# Tracing a minibinder across a NmrA family protein

The surface in question belongs to a NmrA family NAD(P)-binding protein from Xanthomonas hortorum. It spans a leucine-rich helix, a largely hydrophobic strand, the loop that follows, and a little of an earlier helix.

Target sequence: MVTSENILVTGATGLLGRRVVAALRKVAPSAHVIGLVRDSAKAQDLAAAGVELRMASYDDLPALRAALVGVDKLLLISSREPLNNAP

Starting binder, 92 residues: MLSIDEILSKLRRRFKNVKATPRGNGIYVIEATYSDSPDAWWYLYTVDVRKREVLGAVPVSRELHEIFMEQNVIVLGSQESVLREFLEIINQ

Here is the predicted structure of the unmutated complex.
């Protein structure tokens, strides 16, 4: 089945991120949920549940550009720092 | 209630470049930067003018700003200091 919207969730392996992913899948079951992670080892349960994983760190712009291909909405899990280090 | 034009007018008192793009249902993506410098930060706001809510308020580097706009990504969620500054500006 082809989903109509791709939603990328940052910090998906954190406690809040996991709750957000679960809630999003319940309220928007036709949406394709993508978890942005730095380390797939902590995300095996998400992968087993059918969540697509994409790997990038915020300071690797080519990886982020690749991770954002086809993404309609980026849901930011709270951070005290910018999404990217800049002067 | 502030209209999108009033929000933009207030932002333009502080930011050199301000652009708003409608996304439907009262949602706007607002892009702002303080200067044309390649080192300047961009600020992305997602606002719902019908509900008077700020759905997103984040700082991004110029490069990440370009990526988000090329991909038409809507950013949801906020960095606290950026949200506070936005609210101070639009409530002045």
């Amino acid at each position: 089945m082809v989903t109509s919207e791709n939603i990328l969730v940052t910090g998906a392996t954190g406690l809040l991120g996991r709750r957000v992913v679960a809630a999003l899948r319940k309220v928007a079951p036709s949406a394709h949920v993508i978890g942005l992670v730095r380390d797939s080892a902590k995300a095996q349960d998400l992968a087993a549940a059918g969540v697509e994983l994409r790997m990038a760190s915020y300071d690797d712009l080519p990886a982020l550009r690749a991770a954002l291909v086809g993404v309609d909405k980026l849901l930011l899990i709270s951070s005290r720092e910018p999404l990217n280090n800049a002067p | 209630m502030l209209s999108i034009d009033e929000i933009l007018s207030k932002l333009r008192r502080r930011f050199k470049n301000v652009k708003a793009t409608p996304r439907g249902n009262g949602i706007y993506v607002i892009e702002a930067t303080y200067s044309d410098s390649p080192d300047a930060w961009w600020y992305l706001y997602t606002v719902d003018v019908r509900k008077r809510e700020v759905l997103g308020a984040v700082p991004v580097s110029r490069e990440l700003h370009e990526i988000f706009m090329e991909q038409n990504v809507i950013v949801l969620g906020s960095q606290e200091s950026v949200l506070r500054e936005f609210l101070e500006i639009i409530n002045q």

Nothing was tested at the bench, so all structures and binding outcomes here are computed. The starting binder had no reliable placement on the target, and it served as the best design so far until a variant scored above it.

## Trial 1: I to A at position 67, Q to N at position 71

Binder I67, in the second helix, and Q71, in the following loop, had no known contacts. With both shortened, the design scored level with the start. It remained unplaced and was set aside.

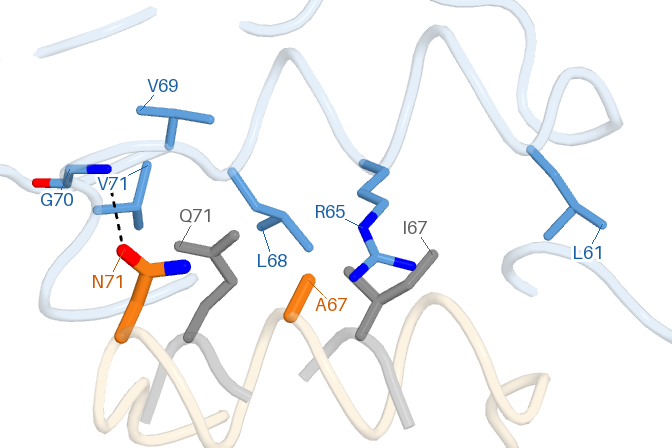
Binder mutations at 67 and 71 near target L61, R65, L68 and V71, with old side chains gray, new ones orange and target residues blue. Each close-up shows one of several predicted models, with close polar atoms joined by dashes; the description keeps to bonds found in a majority of the models.

## Trial 2: I to L at position 74, G to W at position 77

Binder I74 lay in the fifth strand and G77 just beyond, neither with established partners. The variant was predicted to bind worse. Replacing glycine can restrict a loop, but no dependable structure supported that explanation.

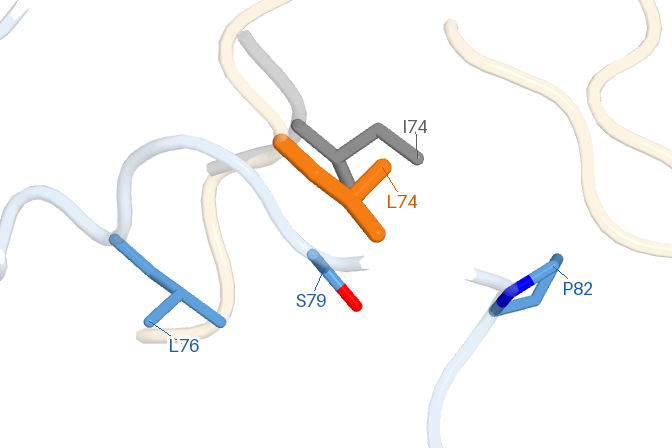
I to L at position 74, with target L76, S79 and P82.

## Trial 3: E to T at position 63, L to V at position 64

These neighbours in the binder's second helix had no assigned contacts. Swapping in two beta-branched residues left predicted binding about unchanged, and the placement was still uncertain.

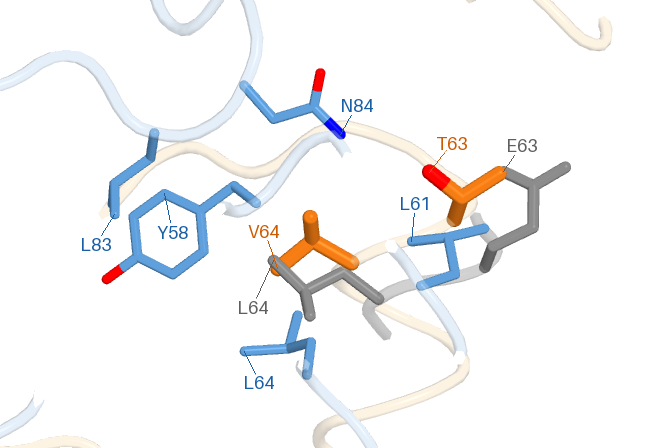
The mutations at 63 and 64, with target Y58, L61 and L64.

## Trial 4: I to V at position 67, V to T at position 73

Neither helical I67 nor V73, in the binder's fifth strand, had a known partner. The design scored much like the start. Trimming one and adding a hydroxyl to the other settled no interface.

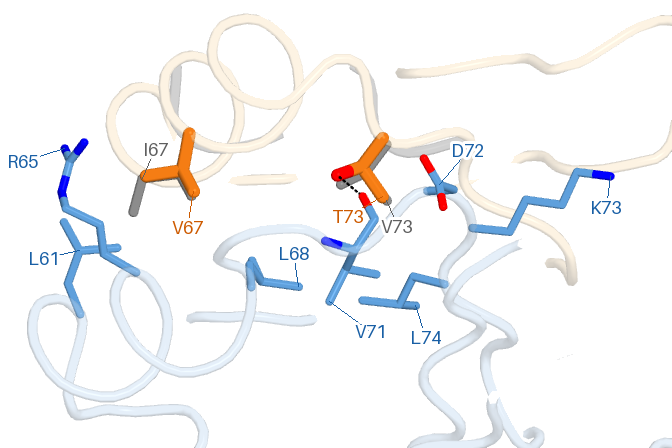
The mutations at 67 and 73, with target L61, R65 and L74.

## Trial 5: Q to I at position 71, V to A at position 73

The binder's loop glutamine and strand valine both lacked defined contacts. This pair scored below the start. No trustworthy complex emerged to show which mutation mattered.

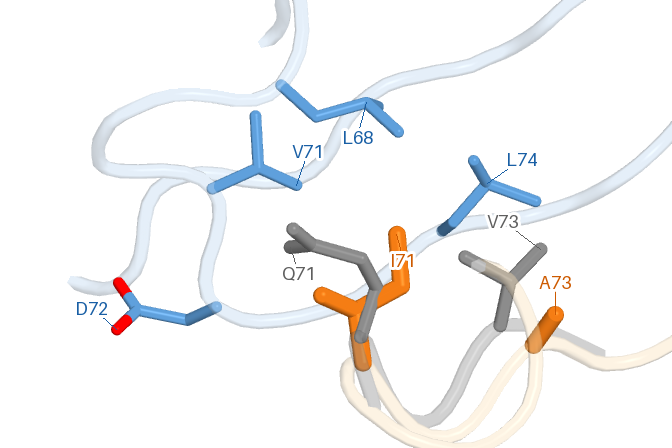
The mutations at 71 and 73, with target L68, V71 and L74.

## Trial 6: E to Q at position 63, L to Q at position 76

Helical E63 and strand L76 of the binder, both without assigned partners, became neutral and polar. Predicted binding held roughly steady, and the binder stayed unplaced.

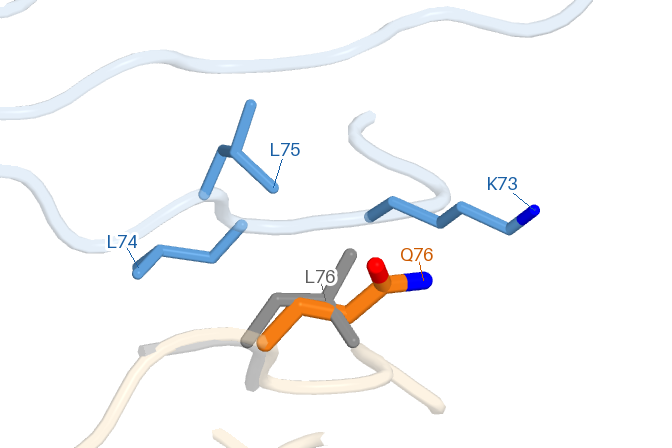
L to Q at position 76, with target K73, L74 and L75.

## Trial 7: W to E at position 41, I to A at position 67

Binder W41, in a loop, and helical I67 had no established contacts. Losing both hydrophobic side chains left the design scoring about the same. Without a settled interface, this said little about their value.

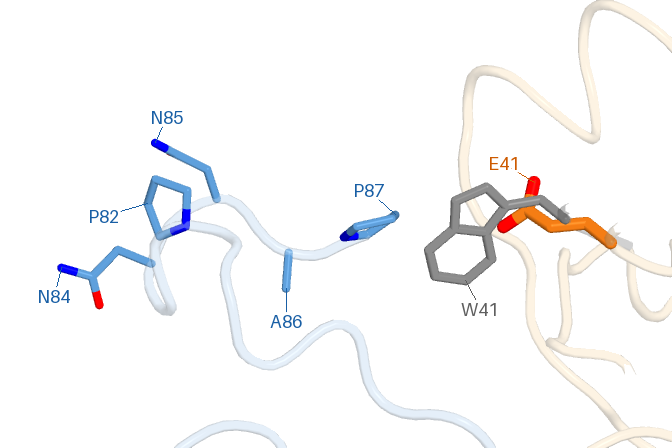
W to E at position 41, with target P82, N84 and P87.

## Trial 8: V to L at position 58, F to S at position 68

V58 sat in the binder's fourth strand and F68 in its second helix, their partners unknown. The result was predicted to bind worse. Serine removed considerable hydrophobic surface, a possible cause that the uncertain structure could not confirm.

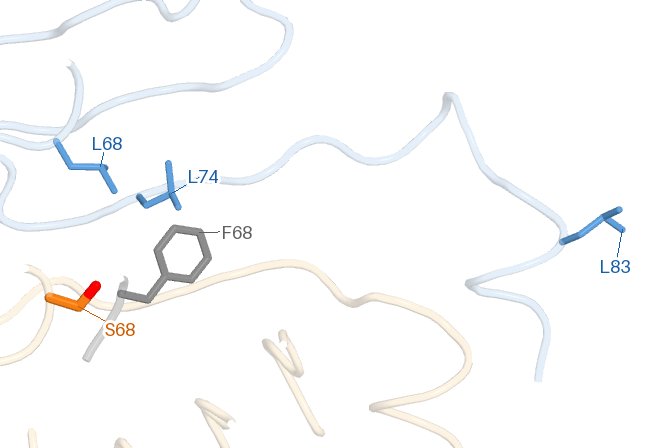
F to S at position 68, with target L68, L74 and L83.

## Trial 9: E to D at position 70, L to A at position 76

Binder E70, in the second helix, and strand L76 had no defined contacts. Shortening both gave a design that scored below the start. It too was unplaced, leaving the cause open.

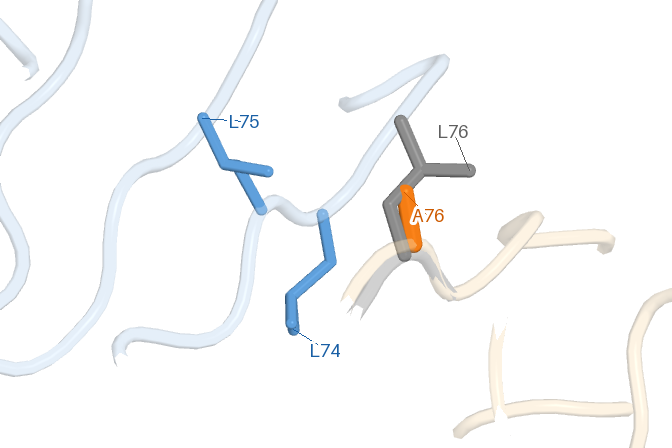
L to A at position 76, with target L74 and L75.

## Trial 10: V to M at position 60, E to R at position 63

V60, in the binder's fourth strand, and helical E63 had no known partners. The variant was predicted to bind better and became the best design so far.

The binder now had a credible position, with M60 brushing target L83 and R63 resting against target L61. Arginine has a hydrocarbon stretch that can cover a leucine, so its reach may have helped, though methionine or the charge reversal could also have been responsible.

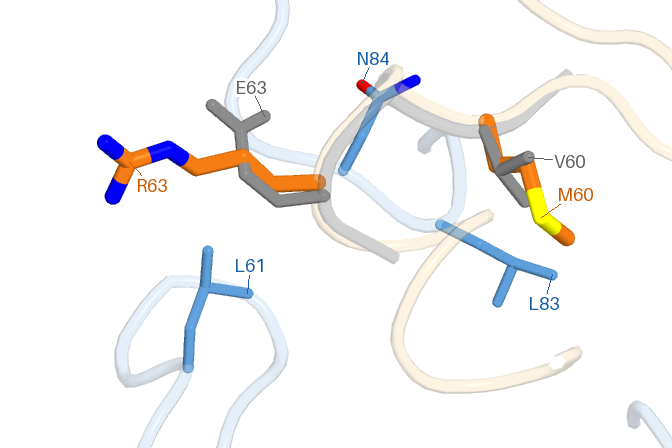
The mutations at 60 and 63, with target L61, L83 and N84.

## Trial 11: N to I at position 72

Binder N72, in the fifth strand, made only glancing contact with target D72. This single mutation scored above the best design so far and was kept.

The binder shifted, and I72 lightly touched target L74 and L76. Binder I67 gained packing with target L64, and binder F68 with target L64 and L76. In exchange, binder E70 lost its salt bridge to target R65, binder Q71 its packing with target L68, and binder V73 its packing with target V71. Isoleucine suits strands and nonpolar surroundings, and the benefit probably came through this reseating more than through its own slight contacts.

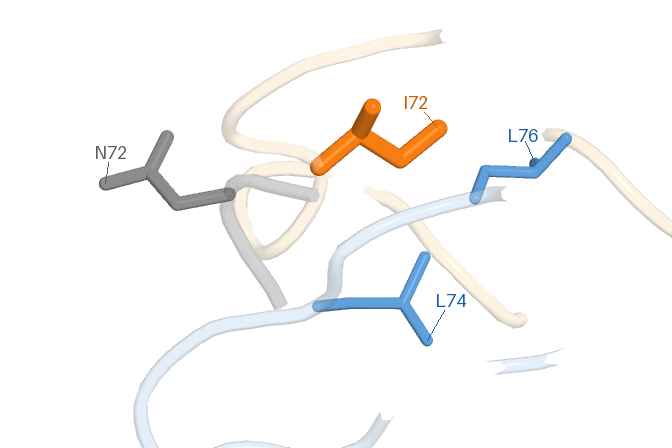
N to I at position 72, with target L74 and L76.

## Trial 12: R to Y at position 63, F to L at position 68

On the binder's helix, R63 leaned on target L61, while F68 nestled among target L64, L68, L74 and L76. The variant was predicted to bind far worse and was dropped.

Its placement became unreliable. Leucine may have underfilled the space between the target's helix and strand, or tyrosine may have fitted poorly at 63.

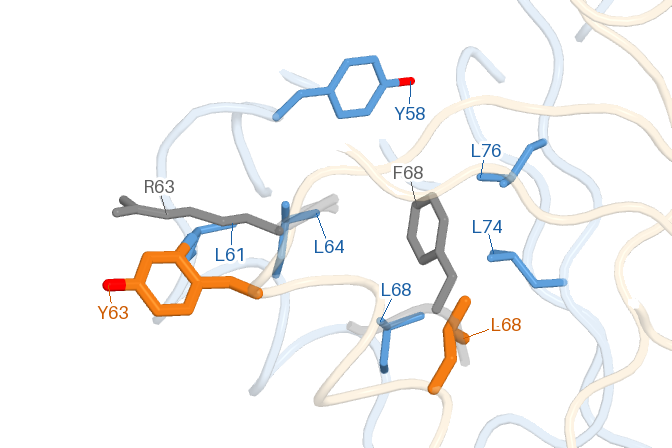
The mutations at 63 and 68, with target L61, L64, L68, L74 and L76.

## Trial 13: L to I at position 76, S to R at position 78

Binder L76 made main-chain hydrogen bonds with target L76 and S78 and packed against target I77. Binder S78, in the next loop, grazed target S78 and S79. The pair scored below the best design so far and was discarded.

No dependable complex remained. Extra branching beside the paired backbones, or a bulky arginine in the loop, might have disturbed the fit.

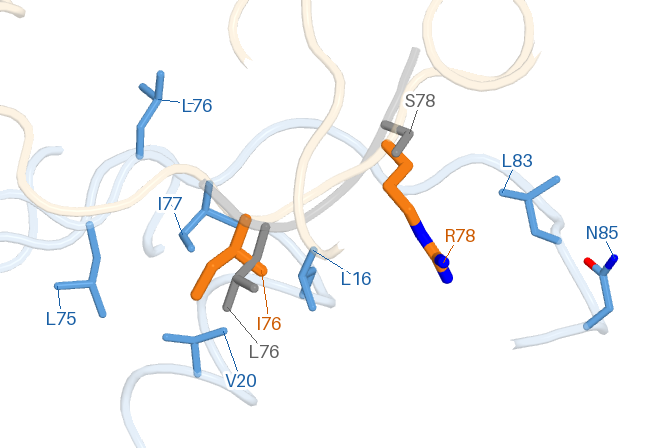
The mutations at 76 and 78, with target V20, L76 and I77.

## Trial 14: Q to Y at position 71, L to K at position 83

Binder Q71 hydrogen-bonded to the backbone of target V71 and paired its own backbone with target L74. Binder L83, in the third helix, had no lasting target contact. This design was predicted to bind far better, and both mutations were carried forward.

Y71 lay against target L68 and V71 and hydrogen-bonded to the backbone of that leucine. New packing joined binder V58 to target S78, binder F68 to target Y58, and binder I72 to target K73. Binder V73 lost its contacts with target K73 and L74, and binder I74 its packing with target L75.

Tyrosine can cover a hydrophobic patch while offering a hydrogen bond, making it the likelier contributor. K83 stayed off the interface, but an indirect effect could not be excluded.

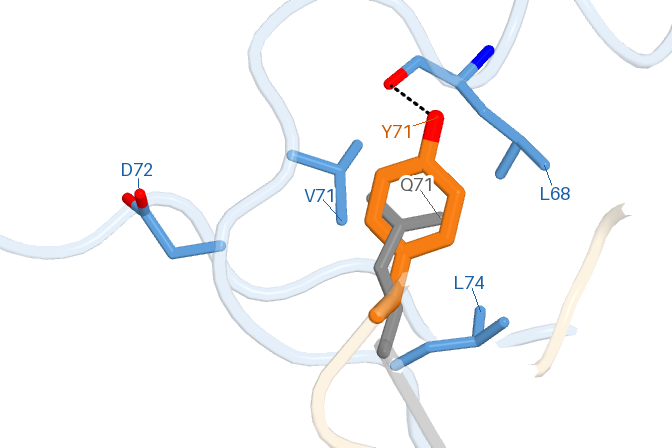
Q to Y at position 71, with target L68, V71 and L74.

## Trial 15: Y to K at position 71, I to M at position 72

Binder Y71 covered target L68 and V71, while I72 packed on target K73 and paired backbones with target L74. The variant scored about level with the best design so far, which stayed in place.

K71 preserved the packing and hydrogen-bonded to the backbones of both target L68 and V71, and M72 kept the isoleucine's contacts. Binder M60, L64 and I74 gained packing with target L83, N84 and L75, respectively. A long side chain with a polar tip could apparently stand in for the ring.

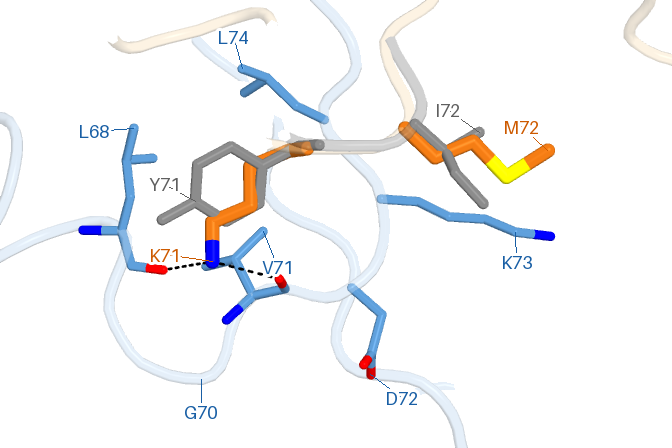
The mutations at 71 and 72, with target L68, V71, K73 and L74.

## Trial 16: Y to N at position 71, S to D at position 78

Binder Y71 again started against target L68 and V71, and binder S78 skimmed target S78 and S79. The design scored far below the best so far and was set aside.

It could no longer be placed reliably. Asparagine may have been too short to replace tyrosine. Its harmlessness in trial 1 came in an already unplaced binder, although here the new negative charge could equally have been at fault.

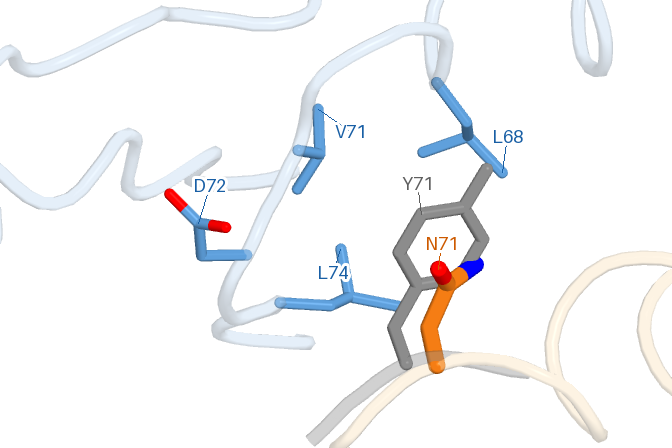
Y to N at position 71, with target L68, V71 and L74.

## Trial 17: L to E at position 44, L to G at position 64

L44, in the binder's third strand, just reached target L76, and helical binder L64 packed against target Y58. The variant was predicted to bind far worse and was not kept.

The complex lost its definition. Glutamate put a charge beside a leucine, while glycine removed packing and tends to weaken helices. Either could have accounted for the drop.

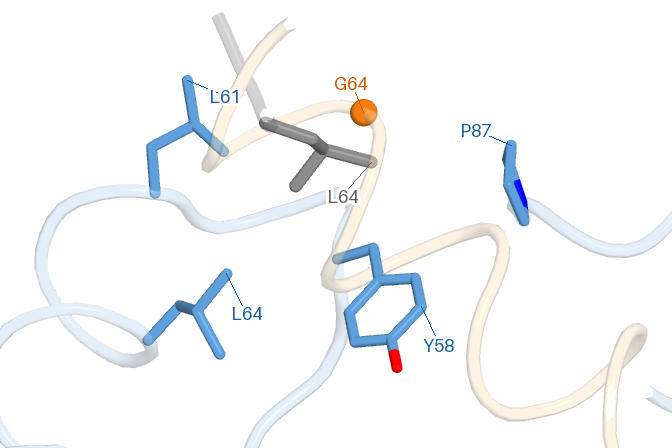
L to G at position 64, with target Y58, L61 and L64.

## Trial 18: M to L at position 1, V to A at position 75

The binder's terminal M1 had no persistent target contact, while V75, in the fifth strand, packed against target L76. The pair scored above the best design so far and replaced it.

L1 stayed clear of the interface, and A75 only brushed target L76. Binder L76 gained packing with target V20, while binder W41 lost target P87. The smaller alanine may have let the strand settle differently, but the contacts did not clearly explain the gain.

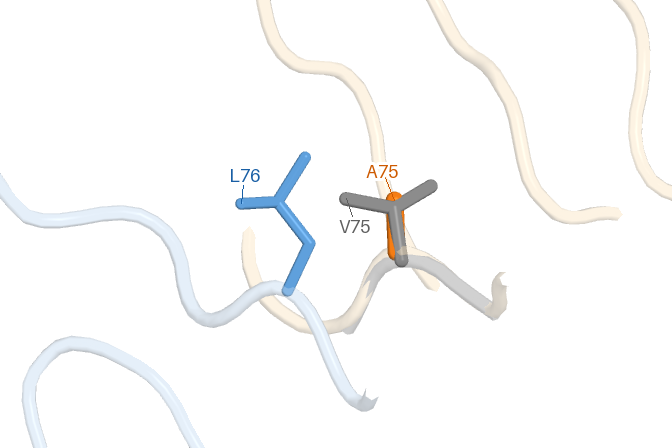
V to A at position 75, with target L76.

## Trial 19: N to Y at position 17, L to F at position 44

N17, in the binder's first strand, had no regular target partner, and binder L44 lay at the fringe of target L76. The variant was predicted to bind better, and both mutations were retained.

F44 now packed against target L76, while Y17 stayed off the interface. The salt bridge between binder E70 and target R65, which had evidently re-formed, was lost. The larger ring plausibly filled a gap, though it was never tried alone.

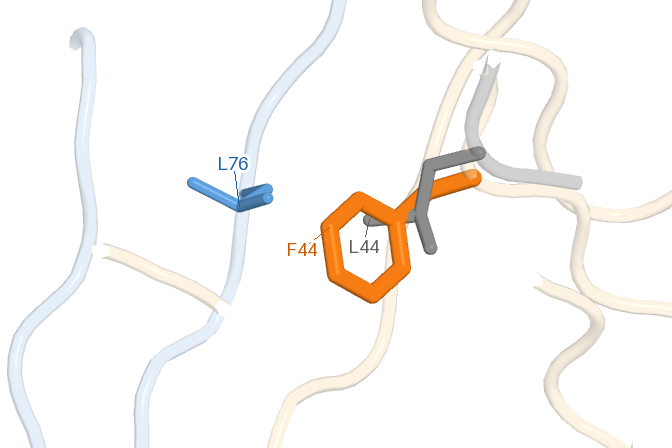
L to F at position 44, with target L76.

## The resulting design

The design from trial 19 was the best overall, with a confidently modelled interface, and it was predicted to bind far better than the start. It carried the mutations from trials 10, 11, 14, 18 and 19.

Final binder: LLSIDEILSKLRRRFKYVKATPRGNGIYVIEATYSDSPDAWWYFYTVDVRKREVLGAVPMSRRLHEIFMEYIVIALGSQESVKREFLEIINQ

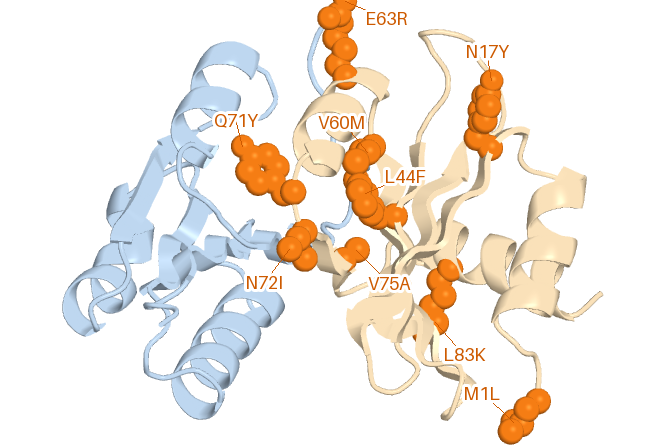
The whole final complex, with the target pale blue, the binder pale orange and side chains that differ from the start as orange spheres.

## What this target wants

The predictions favored a binder that paired backbones with the target's strand and covered the neighbouring leucines. Binder I72, I74 and L76 hydrogen-bonded along target L74, L76 and S78, while binder P59 and S61 bonded to the backbone of target L83. Hydrophobic, strand-compatible residues suited 72 to 76, with isoleucine or methionine at 72 and room for alanine at 75.

On the binder's helix, the favored designs had F68 spanning target Y58, L64, L68, L74 and L76, flanked by hydrophobic L64 and I67, with the long R63 over target L61. Position 71 suited a long, polar-tipped residue, tyrosine or lysine, against target L68 and V71. Binder F44 covered target L76, and binder V58 and M60 covered target L83. The salt bridge to target R65 appeared dispensable.

The predictions argued against shrinking binder 64 or 68, shortening 71, or placing charge at 44 or 78. Each of those warnings came from paired mutations, so none was established for a single position.